Swaps in a nanobody against a Mur ligase domain protein

The starting design is a nanobody, a single antibody domain of 122 residues, aimed at a Mur ligase domain-containing protein from Desulfosarcina. Enzymes of the Mur ligase family help build the precursors of the bacterial cell wall. Nanobodies usually bind through three variable loops, CDR1 to CDR3, carried on a conserved framework. Here the model cannot place the starting design on the target with any confidence, so its contacts at the outset are unknown. The structures and outcomes below are all computed; no experiment has checked them, and whether any of these designs binds remains open. Residues are numbered sequentially along each chain.

The target sequence: MYLKKYHIHFVGIGGIGMSGIAELLLNLGYRVSGSDVKASDITVNLARLGGIIHIGHRAEQIVDADVVVVSSAIDRQNPEVSAARQAAIPVIPRAEM
The starting nanobody: QVQLVESGGGSVQAGGSLRLSCAASGSTSIIIIMGWYRQAPGKQRELVAAIDIDGNEAYADFVKGRFTISRDNAKNTVYLQMNSLKPEDTAVYYCKAFVFETSEEPYLLDYWGQGTQVTVSS

This is the structural model for those sequences.
Amino acid sequence: MYLKKYHIHFVGIGGIGMSGIAELLLNLGYRVSGSDVKASDITVNLARLGGIIHIGHRAEQIVDADVVVVSSAIDRQNPEVSAARQAAIPVIPRAEM
Amino acid sequence: QVQLVESGGGSVQAGGSLRLSCAASGSTSIIIIMGWYRQAPGKQRELVAAIDIDGNEAYADFVKGRFTISRDNAKNTVYLQMNSLKPEDTAVYYCKAFVFETSEEPYLLDYWGQGTQVTVSS
């Protein structure tokens, strides 16, 4: 028996620094969704692992997310970021060290 | 900043056991996931096992129940118990931590250890 998991939504999920943690979270049983401006081998692989992947950025994509993680390349005017802030969903930047 | 120190690597004959340790030290950041990756010569680094803050575990398919990950929250340490070792398990094993930094602005960061060699002879 495993515990119910948070839903993490990634804005810019196809970036190498984002996709690595997304894949790990999927393997640990978390709910993962994300968006990117383009499809790639990375986003296809994440979808195969059970990730809910969107091409393009739209406000409705963050529905029921517990947290939104954003790539450093994402514009502050991104509609997902704006929607998350309006819904009081935490928006956390991802930095790769 | 978080520092990760691995220990417990070494040489063993096939069928033997080793226990790897990874101690995390540093800031008061929240370590949300710790795990082990390995890299054999000429191969890509691959996930071996991971454990999150709630104790949920994930294992690569090749582990097949031979390895067990565990954690001691009081020591901020994770362990990898490696049993029934095979020559194909020979690799450098790296500890990784995903950390939620909360001191000023929240960030998700990851840290790697320097790695520990595991050699399994036939």

The first variant carries three swaps in the binder: D52A and E57T in CDR2, and L109T in CDR3. The binding call for the set against the target is no change, as predicted, and the starting design remains the running best. In the variant's modelled pose, A52 rests against Y30 of the target, T57 only grazes L28, and T109 just reaches R94 and A95. With no reliable earlier pose to compare, these contacts don't explain the result.

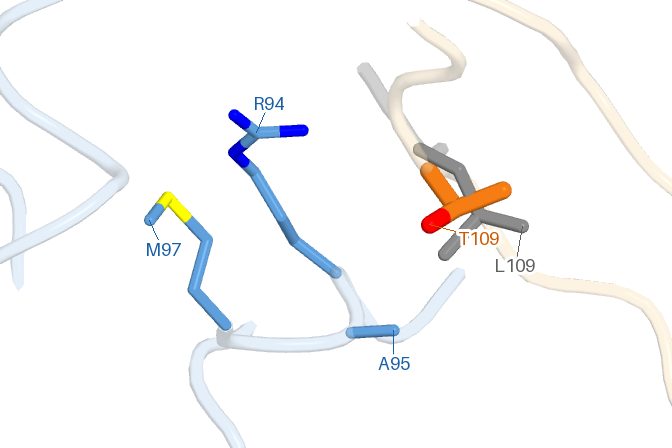
Close-up of L109T, with the old side chain in gray, the new one in orange and target residues R94, A95 and M97 in blue. Here and below, any dashes link polar atoms that lie close in one sampled model; only those that persist from model to model count as bonds in the text.

The next variant makes one swap near the end of CDR3, D110H. My read on it is a probable loss in affinity, so D110 stays. Neither version is placed reliably, so no contact accounts for the drop. The swap does remove a negative charge, and a plausible inference is that the charge matters here.

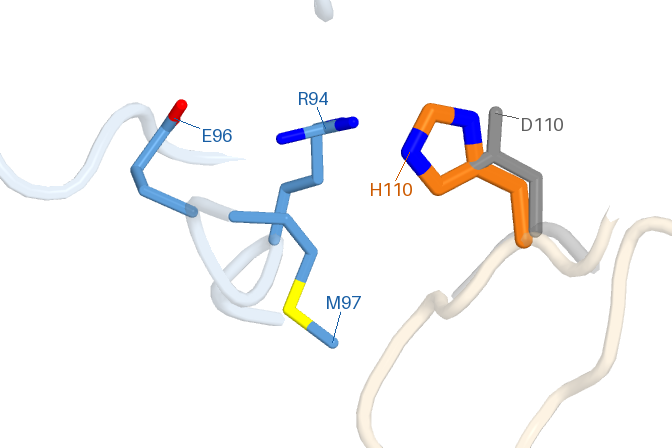
Close-up of D110H beside target residues R94, E96 and M97.

Another variant combines A50M and D54N in CDR2 with P106G in CDR3. With this trio, the predicted affinity of the binder for the target falls, and none of the swaps is kept. The model gives no dependable contacts before or after, so the loss can be neither explained nor assigned to one position.

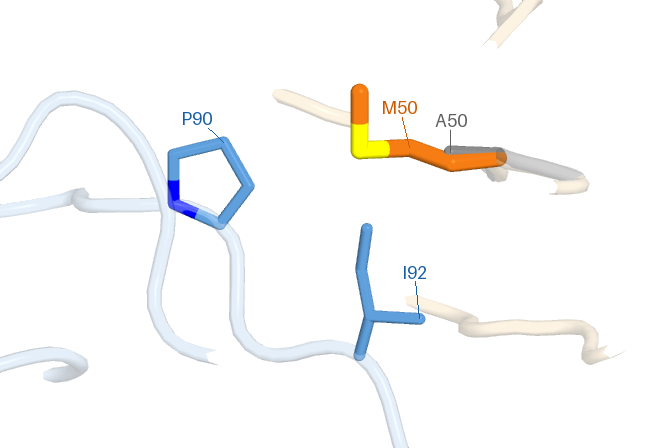
Close-up of A50M, the old binder laid onto the new pose, with target residues P90 and I92.

D54Q then tests position 54 in CDR2 by itself. The binding call is no change, again a prediction, and D54 is retained. Glutamine is longer than aspartate and uncharged, yet the model registers no real difference. Without a reliable pose on either side, the contacts cannot say why.

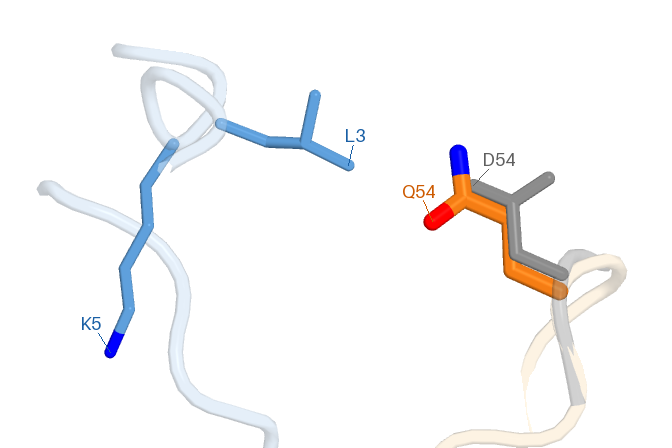
Close-up of D54Q with target residues L3 and K5.

Three CDR3 aromatics change together in the following variant: F98R, F100D and Y107S. The read here is a probable loss in affinity, and all three aromatics stay in the running best. No trustworthy contacts are available for either design. The set replaces bulky aromatic surface with charged or small polar groups, which may cost the loop much of its ability to bury itself against a partner, though the three effects cannot be separated.

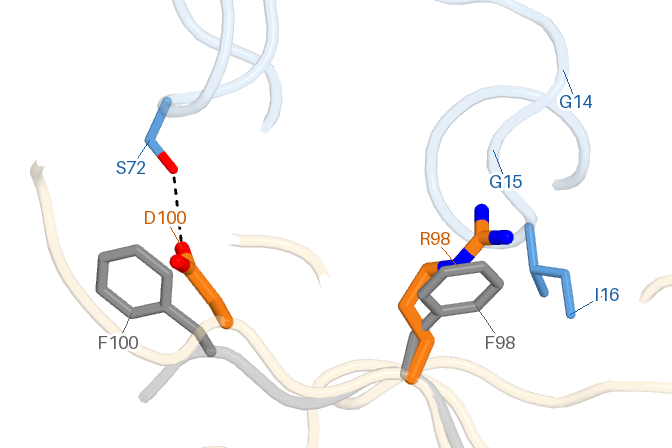
Close-up of F98R and F100D, the old binder laid onto the new pose, with target residues G14, G15, I16 and S72.

Y107H takes one of those CDR3 positions alone. With it, the predicted affinity falls, and Y107 is kept. Histidine is still aromatic, but it is smaller and more polar than tyrosine, which may suit this position less well. The model offers no firm contacts to test that inference.

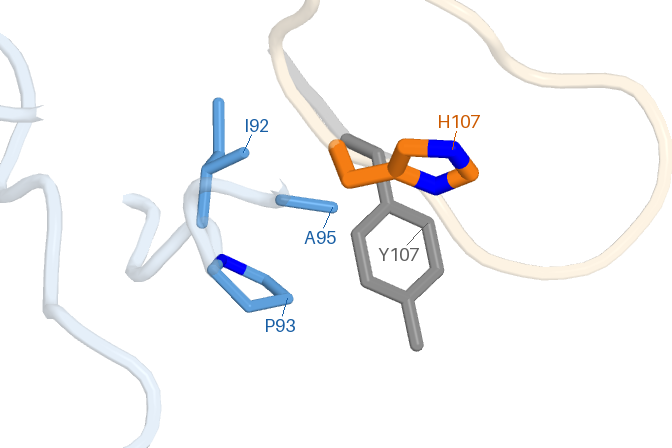
Close-up of Y107H with target residues I92, P93 and A95.

In CDR2, A58V exchanges one small hydrophobic side chain for a slightly larger one. The binding call is no change, on the model's account, and A58 remains. The similar chemistry of the two residues may be why, although neither pose is firm enough to show what position 58 touches.

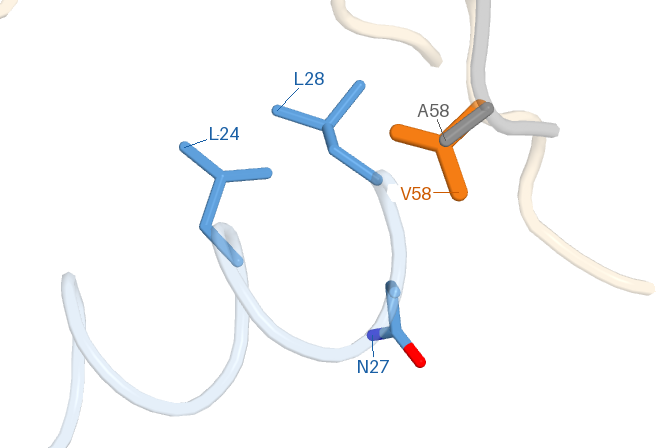
Close-up of A58V with target residues L24, N27 and L28.

F98Y adds a hydroxyl group to the ring at position 98 in CDR3. My read is a probable gain in affinity, and the swap is carried forward in a new running best. Y98 now has a confident modelled position, its side chain lying against I21 and L24 on a target helix. An aromatic ring suits that hydrophobic surface, but phenylalanine has one too, and no hydrogen bond from Y98 is seen. The contacts therefore leave the advantage of tyrosine unexplained.

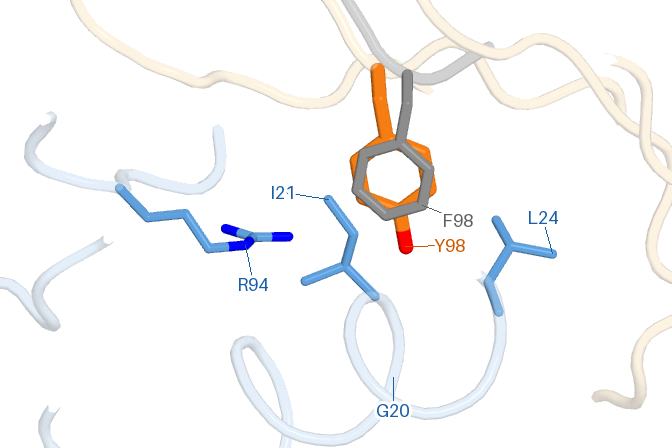
Close-up of F98Y with target residues G20, I21, L24 and R94.

From this new running best, a variant combines Y98F, Y107T and Y111S, all in CDR3. With these swaps, the predicted affinity falls, and the three tyrosines stay. Before the change, Y98 covers I21 and L24, Y107 sits against P93, and Y111 has no lasting contact. Afterward none of the three is placed confidently. Losing aromatic surface at 107 may contribute, but the set does not isolate it.

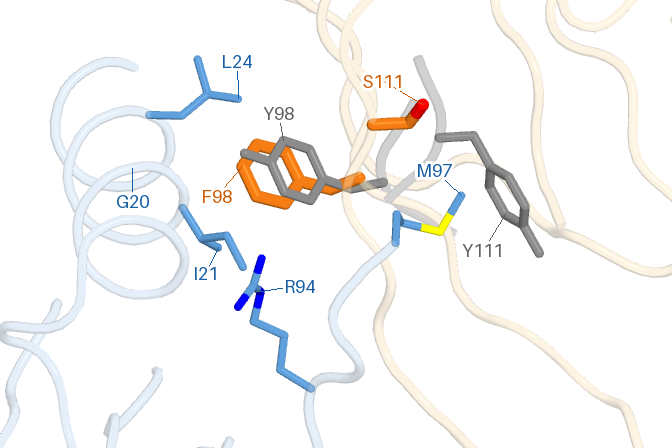
Close-up of Y98F and Y111S with target residues G20, I21, L24, R94 and M97.

Another trio joins D52Q in CDR2 to K96N and Y98F in CDR3. The binding call is a loss, and a large one by prediction, so the running best is unchanged. In it, D52 hydrogen-bonds to Y30 of the target and lies against it, K96 makes no lasting contact, and Y98 covers I21 and L24. The variant keeps no dependable contact at any of these positions. Loss of the D52 to Y30 link may be part of the cost, but the share of each swap is unknown.

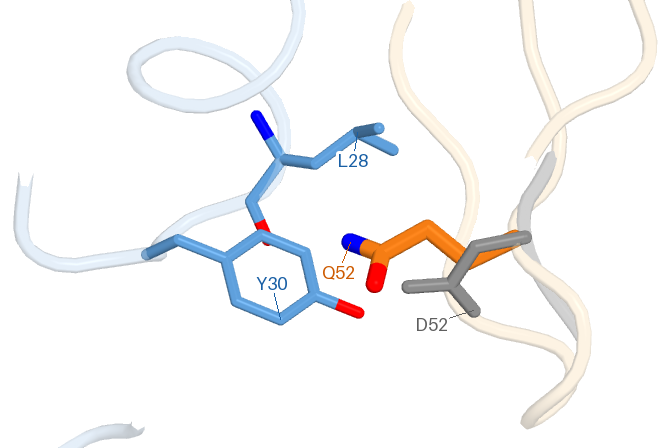
Close-up of D52Q, the variant laid onto the earlier design's pose, with target residues L28 and Y30.

Y107F removes only the hydroxyl group from position 107. My read is probably no real difference in affinity, and Y107 stays. Both side chains rest against P93 of the target. This suggests that the larger aromatic ring does most of the work here and that the hydroxyl is dispensable.

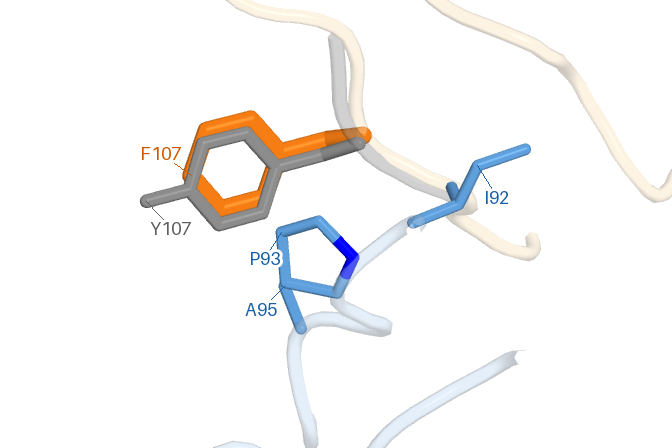
Close-up of Y107F with target residues I92, P93 and A95.

N56R places a long, positively charged side chain in CDR2. With it, the predicted affinity stays where it was, and N56 is retained. N56 only skims L28 and Y30, whereas R56 lies firmly against both and hydrogen-bonds to Y30. Those extra contacts bring no predicted benefit, perhaps because holding a flexible arginine in place offsets them.

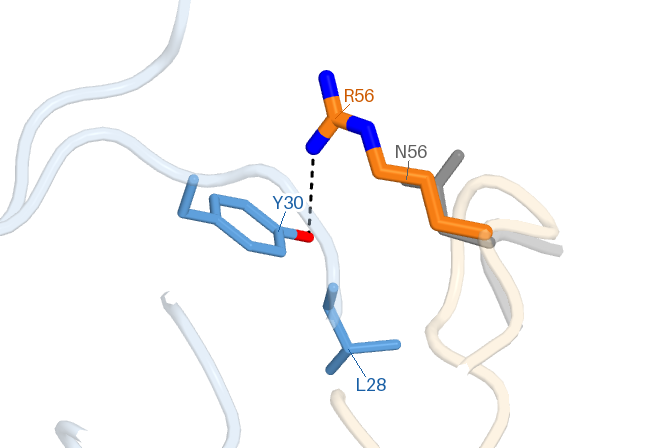
Close-up of N56R with target residues L28 and Y30.

The next CDR3 set is Y98S, L108V and D110G. The binding call is a large loss, as modelled, and nothing is carried over. The running best has Y98 against I21 and L24, L108 against I21, V69 and R94, and a salt bridge from D110 to R94. The backbone of L108 also hydrogen-bonds with the backbone of P93 and A95. None of these contacts is reliably retained. Removing the acid that pairs with R94 is a likely contributor, in keeping with the earlier result for D110H, but the three swaps remain entangled.

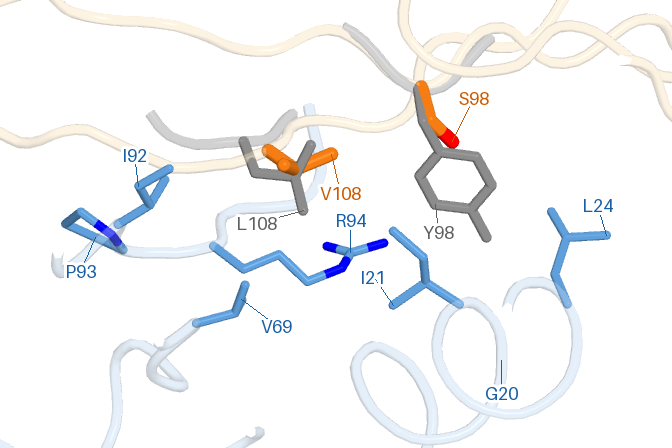
Close-up of L108V and Y98S, the variant laid onto the earlier design's pose, with target residues G20, I21, L24, V69, I92, P93 and R94.

L108D changes that leucine alone. My read is a probable loss in affinity, and L108 stays. The side-chain contacts with I21, V69 and R94, and the backbone bonds to P93 and A95, are no longer confidently placed. A charged acid is probably a poor match for the hydrophobic I21 and V69, even with R94 nearby.

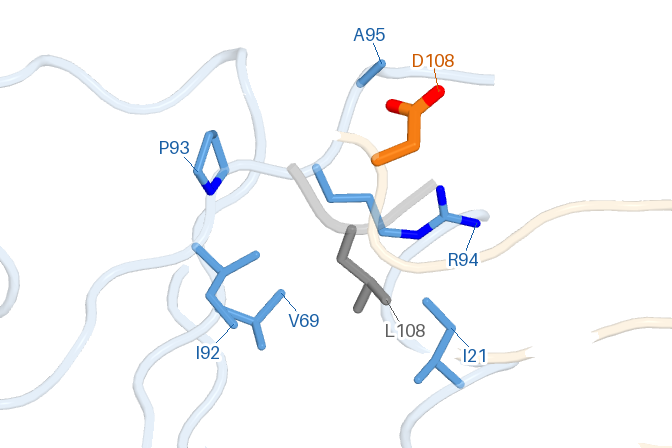
Close-up of L108D with target residues I21, V69, I92, P93, R94 and A95.

L108I keeps the side chain hydrophobic but changes its branching. With it, the predicted affinity stays where it was, and leucine is retained. I108 gives up I21 and gains I92, while still touching V69 and R94 and keeping the backbone hydrogen bonds with P93 and A95. Similar size and polarity may explain the near tie.

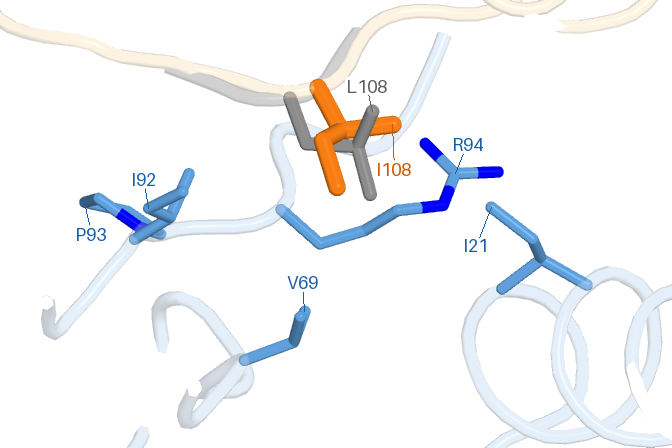
Close-up of L108I with target residues I21, V69, I92, P93 and R94.

A50N puts a polar amide in CDR2. The binding call is a loss, predicted to be large, so A50 remains. Alanine lightly meets L24 and L28 of the target; asparagine has no confident position. A larger, polar side chain facing two leucines is a reasonable explanation.

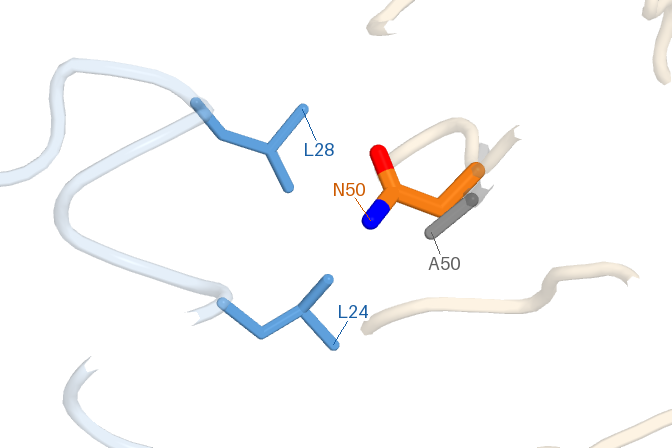
Close-up of A50N with target residues L24 and L28.

Three neighboring CDR3 swaps come next: F100L, L108I and L109F. My read is a probable gain in affinity, and all three enter the running best. L100 keeps the contact with I92 that F100 had. I108 trades I21 for I92, as it did alone, and retains the backbone bonds. F109 extends the contact with A95 to M97, and the unchanged P106 now meets I92. The broader aromatic surface at 109 may help, but no single swap can take the credit.

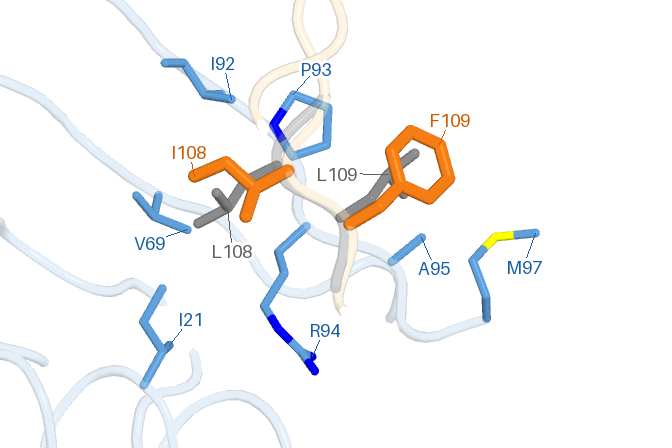
Close-up of L108I and L109F with target residues I21, V69, I92, P93, R94, A95 and M97.

I108L restores leucine at 108 while keeping L100 and F109. With it, the predicted affinity rises, and leucine is carried forward. The backbone bonds to P93 and A95 and the contact with R94 persist, but those with V69 and I92 drop out. Fewer contacts don't explain a gain; the preference may depend on the changed neighbors.

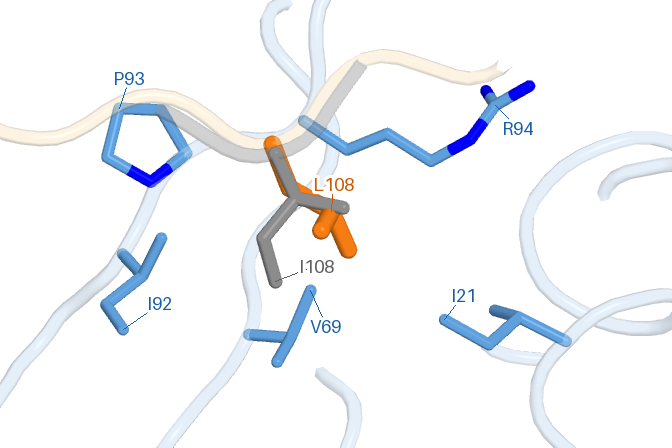
Close-up of I108L with target residues I21, V69, I92, P93 and R94.

L100I swaps one branched hydrophobic residue for another. The binding call is a gain, as predicted, and I100 joins the running best. Both side chains rest against I92 on a target strand, so the listed contacts don't reveal why isoleucine does better.

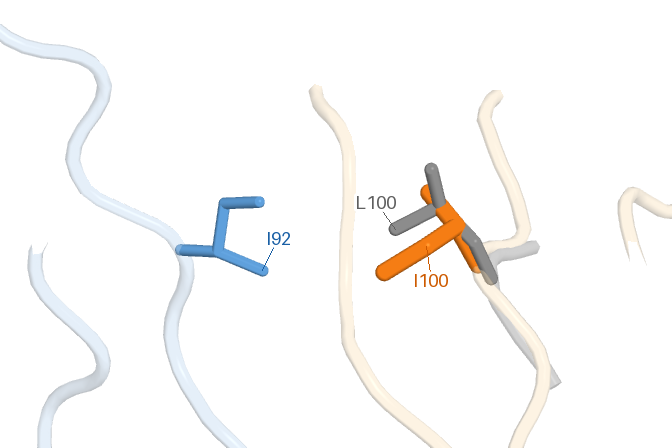
Close-up of L100I with target residue I92.

This last design is the best overall. It differs from the start by F98Y, F100I and L109F, and its predicted affinity is far better, with a confidently modelled interface.

The final nanobody: QVQLVESGGGSVQAGGSLRLSCAASGSTSIIIIMGWYRQAPGKQRELVAAIDIDGNEAYADFVKGRFTISRDNAKNTVYLQMNSLKPEDTAVYYCKAYVIETSEEPYLFDYWGQGTQVTVSS

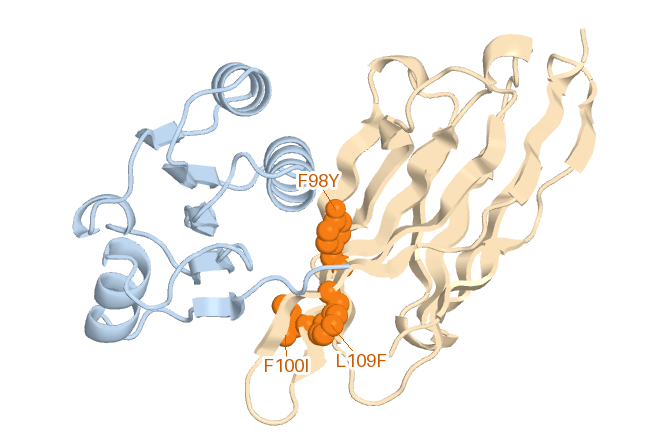
The whole final complex, target in pale blue and binder in pale orange, with the side chains that differ from the start shown as orange spheres.

The predictions favor a binder that sets a mostly hydrophobic CDR3 against the target's helix at I21 and L24, its strand at I92 and P93, and the following loop at R94, A95 and M97. Tyrosine is preferred to phenylalanine at 98. Position 100 favors isoleucine over leucine, while 107 wants a large aromatic, with tyrosine and phenylalanine equivalent and histidine worse. Leucine suits 108, where isoleucine can match it in one context but aspartate is unfavorable. Phenylalanine at 109 reaches A95 and M97, though its benefit was never isolated. At 110, aspartate pairs with R94, and histidine is predicted to be worse.

CDR2 supports this from the side. A small, nonpolar residue is favored at 50, beside L24, and asparagine there is costly. A58 meets N27 and L28, and valine is tolerated. D52 bonds to Y30, but its importance is uncertain because it changed only in combination. I33 and L47 also touch the helix, though neither was varied. The main things to avoid are polar or charged side chains facing the leucines and isoleucines, loss of the acid opposite R94, and the assumption that more contacts must mean tighter binding: N56R adds them without a predicted gain.